Nanobody edits against a Moraxella DUF11 domain-containing protein

The surface this nanobody covers on its target, a DUF11 domain-containing protein from Moraxella, is made of largely nonpolar strands bordered by loops that mix small, greasy and polar side chains. All structures and binding outcomes here are computational estimates, and none has been measured.

The target sequence, which may be one domain of the protein: MTVSPPQTPQQGSSAGIWSVVNAFIVQNINGQETLTPINADTTVKSGDTLEYQGLFTNNSPERVRSMEVTLSIADGLVLVGGIHPKFPHATIDGSRFTRSPIRANIGGQVQELPLSDYKALRWTLEDIGIGGTSVVKYRARLK

The starting nanobody: DVQLVESGGGLVQPGGSLRLSCAASESISGWLTMAWYRQGPGEQRELVAVIILPPLTFYADSVKGRFTISRDNAKNMVYLLMSNLRPEDTAVYYCNRKDDEPWGQGTQVTVSS

Residues are numbered sequentially along each chain, not by an antibody scheme. Each mutant is made from the template, meaning the best design so far, and compared with it. At the start, the binder meets the target through Pro55, Leu56 and Phe58 in its CDR2 loop, Leu32 in CDR1 and Lys98 in CDR3.

The first mutant has valine in place of Pro55 and tyrosine in place of Phe58. The proline rests on target Val21, and the phenylalanine on target Ile38, Asn39 and Ala40. Predicted affinity falls. The mutant cannot be placed reliably on the target, and the effects of its two edits cannot be separated.

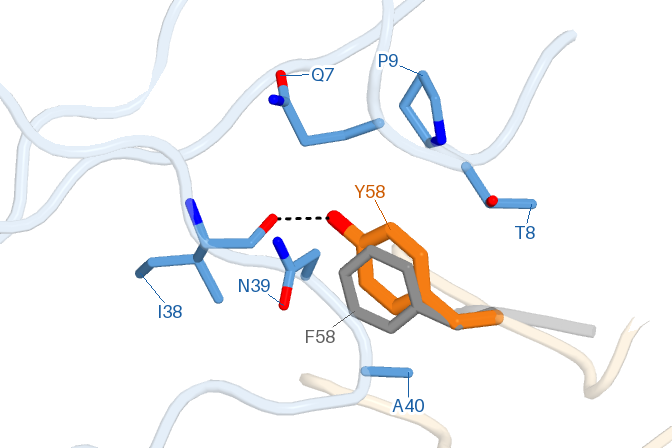
Tyrosine (orange) in place of binder Phe58 (gray), with target residues including Ile38, Asn39 and Ala40 in blue. Dashes in these pictures mark polar contacts in a single prediction; the discussion ignores those that don't recur across predictions.

Proline goes in place of binder Thr57, which only grazes target Gln7 and Thr8. The result is a poorer predicted binder. Its position on the target is uncertain, so contacts offer no explanation.

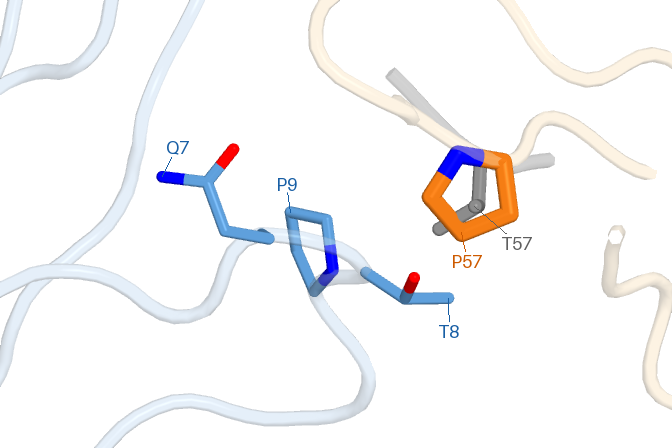
Proline in place of binder Thr57, near target Gln7, Thr8 and Pro9.

Next comes phenylalanine in place of binder Leu53, a CDR2 residue just within reach of target Leu50, Tyr52, Asp75, Leu77 and Leu142. Predicted affinity falls, and the starting design remains the template. No dependable model shows where the ring would sit.

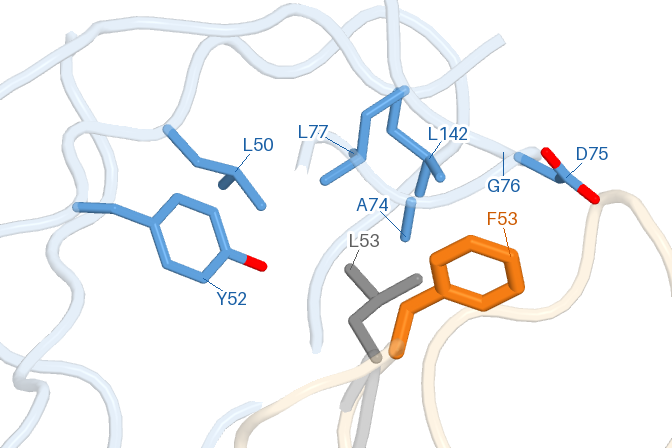
Phenylalanine in place of binder Leu53, with target Leu50, Tyr52, Leu77 and Leu142.

A double mutant carries glutamate in place of Pro54 and asparagine in place of Pro55. The first proline brushes target Tyr52 and Ala74, while the second lies on target Val21. Predicted affinity rises, and this mutant becomes the template. The binder shifts: its Glu54 lies against target Ala74 and hydrogen-bonds to the backbone of target Asp75, despite their like charges, and its Asn55 touches and hydrogen-bonds to target Tyr52. Binder Leu32 and Leu53 also gain contact with target Val44 and Leu77, respectively. Trading two rigid prolines for polar residues probably lets the loop settle differently, though neither edit can be credited alone.

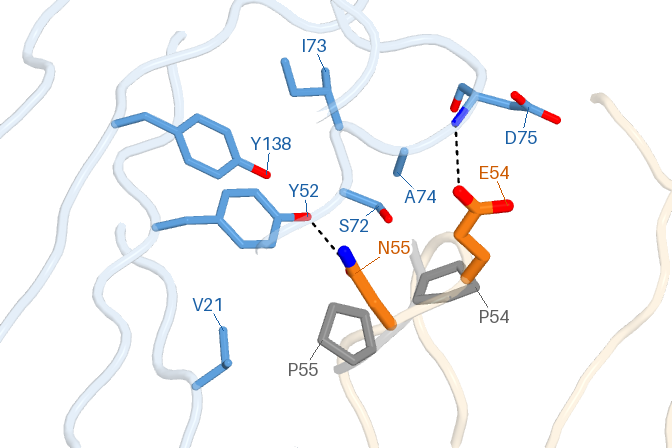
Glutamate and asparagine in place of binder Pro54 and Pro55, with target Val21, Tyr52, Ala74 and Asp75.

Isoleucine in place of binder Phe58 changes the residue covering target Ile38, Asn39 and Ala40. Predicted affinity falls sharply, and no clear binding arrangement emerges. A smaller, branched side chain may be unable to cover this loop as a flat ring does.

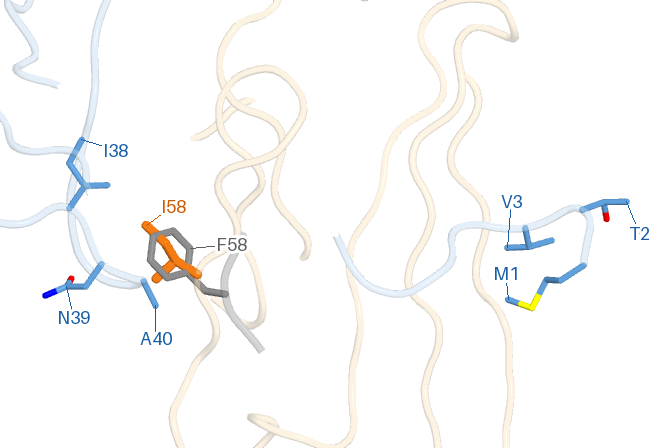
Isoleucine in place of binder Phe58, beside target Ile38, Asn39 and Ala40.

Another mutant puts glutamine in place of Leu53, which now leans on target Leu77. It is a far poorer predicted binder, with no settled position on the target. A polar amide probably suits the target's cluster of leucines badly.

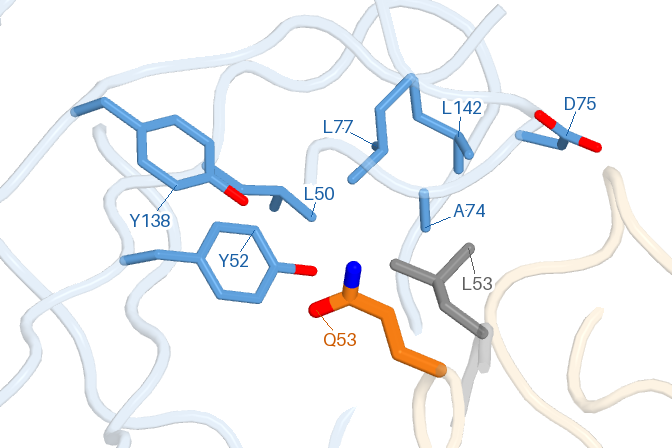
Glutamine in place of binder Leu53, with target Leu50, Leu77 and Leu142.

Serine in place of binder Leu53 comes together with phenylalanine in place of Leu56. The first leucine contacts target Leu77, and the second sits among target Ala23, Ile38 and Tyr52. Predicted affinity falls a long way, and the complex is not modelled with confidence. Lost nonpolar contact at 53, crowding at 56 or both could be responsible.

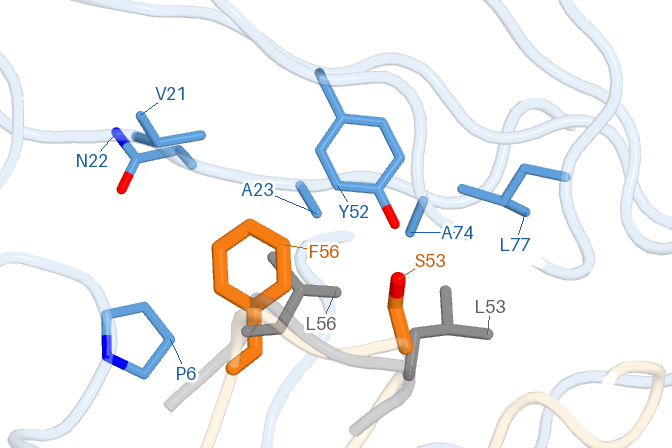
Serine and phenylalanine in place of binder Leu53 and Leu56, with target Ala23, Tyr52 and Leu77.

Leucine is tried in place of binder Glu54, which touches target Ala74 and bonds to the backbone of target Asp75, close to that residue's negative charge. Predicted affinity falls. The new leucine lies against target Asp75, while binder Leu53 exchanges target Leu77 for Val44 and Leu142. The lost hydrogen bond may be worth more than relief from charge repulsion.

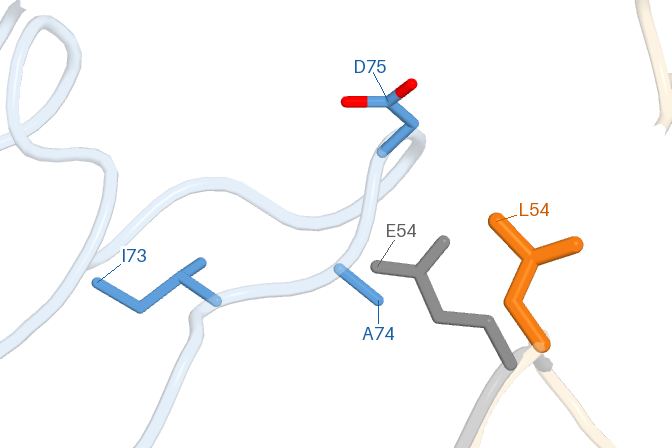
Leucine in place of binder Glu54, beside target Ile73, Ala74 and Asp75.

The following mutant has phenylalanine in place of Leu53, whose partner in this template is target Leu77. It is a better predicted binder and is carried forward. The ring reaches target Leu50, Ala74, Leu77 and Leu142, apparently filling this nonpolar patch more fully. The same edit lowers predicted affinity in the starting design, which suggests that the ring depends on the shift accompanying the edits at 54 and 55.

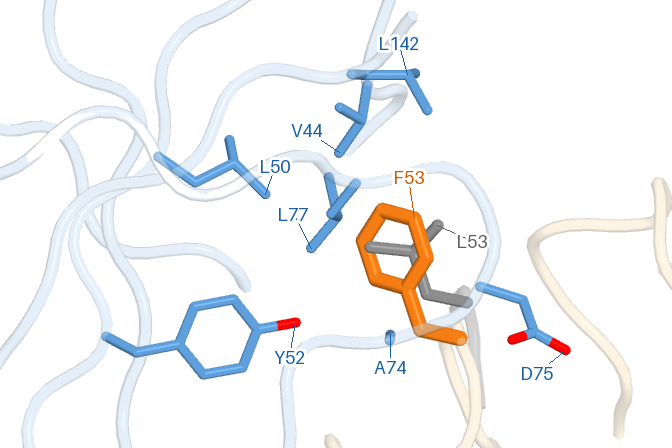
Phenylalanine in place of binder Leu53, with target Val44, Leu50, Ala74, Leu77 and Leu142.

With leucine in place of binder Asn55, the residue that touches and hydrogen-bonds to target Tyr52, predicted affinity falls steeply. No trustworthy placement is found. Leucine is close to asparagine in size but has no polar side-chain group, so the hydrogen bond probably matters.

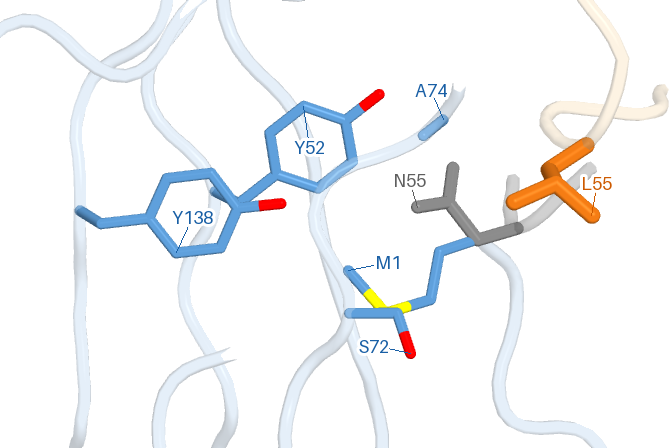
Leucine in place of binder Asn55, near target Tyr52, Ser72 and Tyr138.

Tryptophan then goes in place of both Phe53 and Leu56 of the binder. The former covers target Leu50, Ala74, Leu77 and Leu142, and the latter meets target Ala23, Ile38 and Tyr52. This makes a much poorer predicted binder, whose orientation is uncertain. One or both of the double rings may be too bulky.

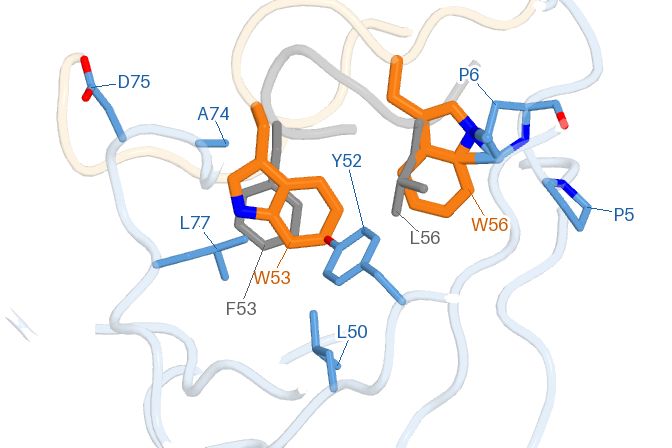
Tryptophan in place of binder Phe53 and Leu56, with target Leu50, Tyr52, Ala74 and Leu77.

The next edit is proline in place of binder Thr57, which in this template skims target Ser4, Pro5 and Pro6. Predicted affinity rises, and the mutant takes over as the template. The proline makes no lasting contact with the target, but Asn73 in the binder's framework gains a hydrogen bond to target Asp75. The benefit seems indirect: proline may steady the edited CDR2 in a useful shape, whereas in the starting loop, which already has two prolines, the same edit is unfavorable.

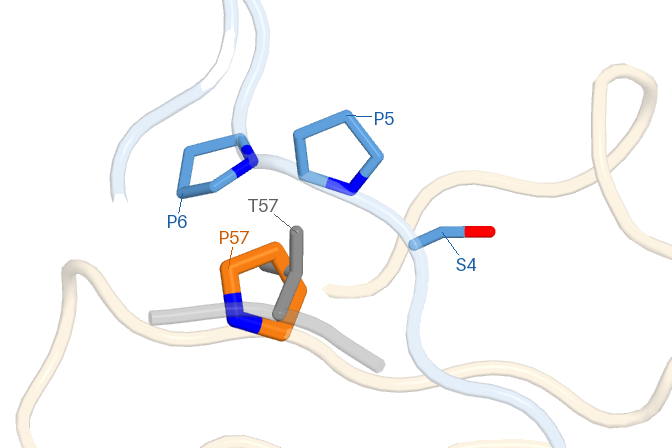
Proline in place of binder Thr57, near target Ser4, Pro5 and Pro6.

Glutamate in place of binder Tyr59 alters a residue with no consistent target contact. Predicted affinity is about unchanged, and the template keeps its tyrosine. The glutamate finds no steady partner either, which probably explains the indifference.

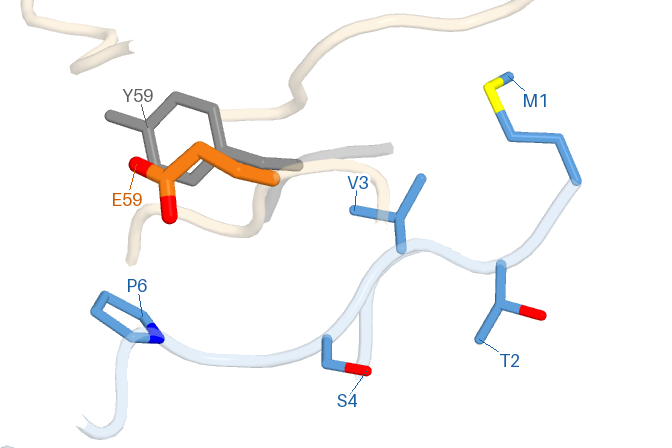
Glutamate in place of binder Tyr59, with target Met1, Val3, Ser4 and Pro6.

A further mutant has serine in place of Val50, which sits against target Ala40. The fall in predicted affinity is large, and the mutant cannot be positioned with confidence. A small hydroxyl-bearing side chain may give up the nonpolar contact with the alanine, or support CDR2 less well.

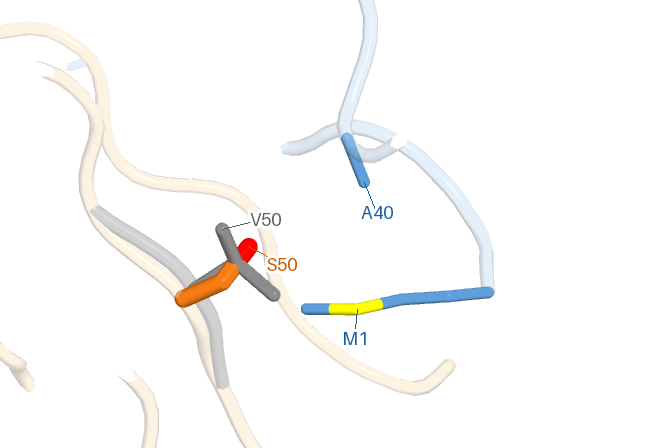
Serine in place of binder Val50, overlaid on the template's pose, with target Met1 and Ala40.

Tryptophan goes in place of binder Leu56 alone, at the contact with target Ala23, Ile38 and Tyr52. The mutant is a far poorer predicted binder and yields no reliable complex. This edit is thus damaging without any change at 53, plausibly because the space fits leucine but not a large aromatic group.

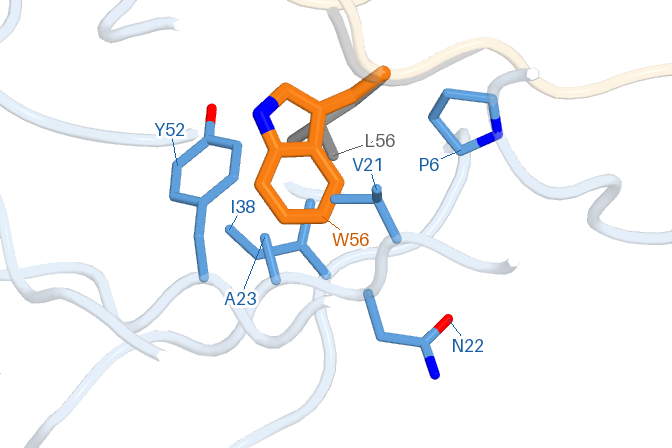
Tryptophan in place of binder Leu56, overlaid on the template's pose, with target Ala23, Ile38 and Tyr52.

Glycine in place of binder Asn55 is paired with asparagine in place of Tyr59. The original asparagine bonds to target Tyr52, while the binder's tyrosine has no regular target partner. Predicted affinity falls greatly, leaving the binding geometry unresolved. Glycine is the likelier cause, since it removes the amide and position 59 tolerates glutamate, but neither edit is tested alone.

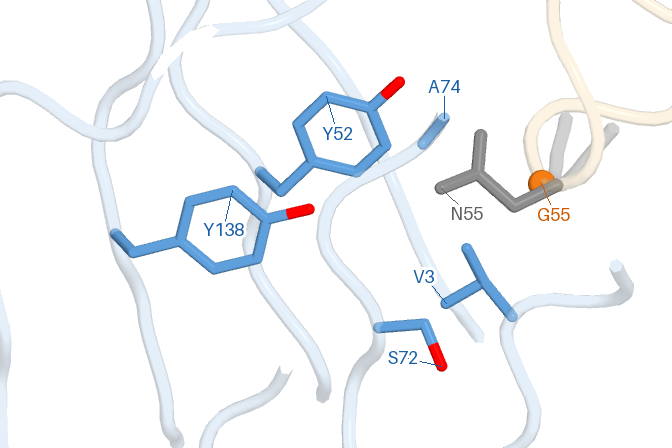
Glycine in place of binder Asn55, near target Tyr52, Ser72 and Tyr138.

With tryptophan in place of binder Phe58, which spans target Ile38, Asn39 and Ala40, the mutant is a much poorer predicted binder. The new ring keeps target Asn39 and Ala40 but loses Ile38, and binder Leu32 comes away from target Val44. The extra bulk may disturb how the whole binder sits.

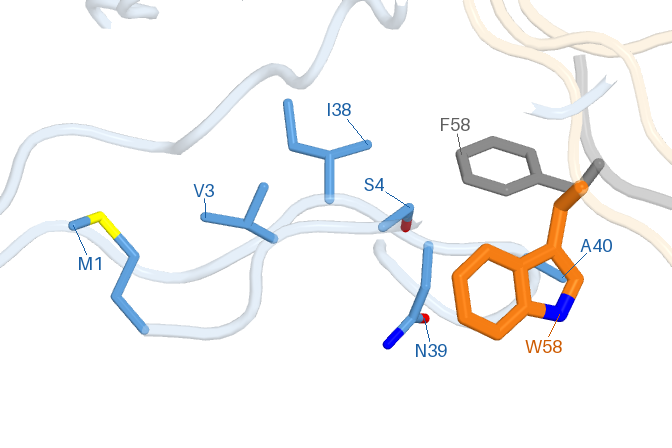
Tryptophan in place of binder Phe58, beside target Ile38, Asn39 and Ala40.

The best design overall has phenylalanine in place of Leu53, glutamate in place of Pro54, asparagine in place of Pro55 and proline in place of Thr57. It is a far better predicted binder than the start, and its interface is modelled with confidence.

Its sequence: DVQLVESGGGLVQPGGSLRLSCAASESISGWLTMAWYRQGPGEQRELVAVIIFENLPFYADSVKGRFTISRDNAKNMVYLLMSNLRPEDTAVYYCNRKDDEPWGQGTQVTVSS

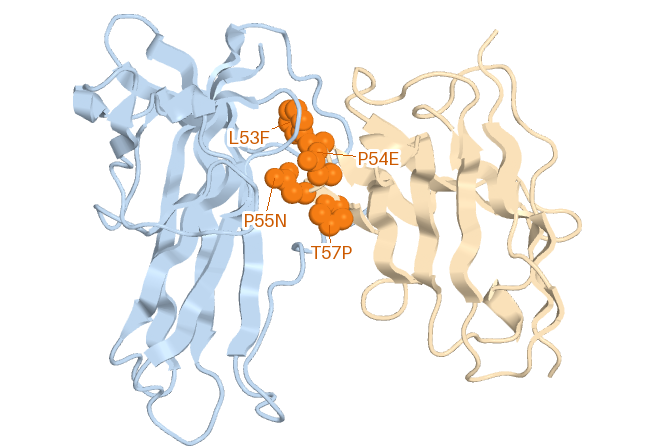
The final complex, with the target pale blue, the binder pale orange and the side chains that differ from the start as orange spheres.

Against this target, the predictions favor an interface carried by CDR2, with nonpolar side chains of closely matched size. Binder Phe53 covers target Val44, Leu50, Ala74, Leu77 and Leu142, binder Leu56 fits among target Ala23, Ile38 and Tyr52, and binder Phe58 lies along the target's Ile38 to Ala40 loop. Between them, they favor hydrogen-bonding side chains: glutamate at 54 for the backbone of target Asp75, and asparagine at 55 for target Tyr52. Phenylalanine at 53 and proline at 57 help only in templates that already have this pair.

Around that core, binder Val50 rests on target Ala40, and binder Leu32 on target Val44 and Leu142. Binder Asn73 bonds to target Asp75, while binder Lys98 bonds to the backbone of target Ala40 and forms a salt bridge with target Asp41. The predictions argue against polar replacements at binder positions 50 and 53, leucine at 54 or 55, tryptophan at 56 or 58, and isoleucine at 58.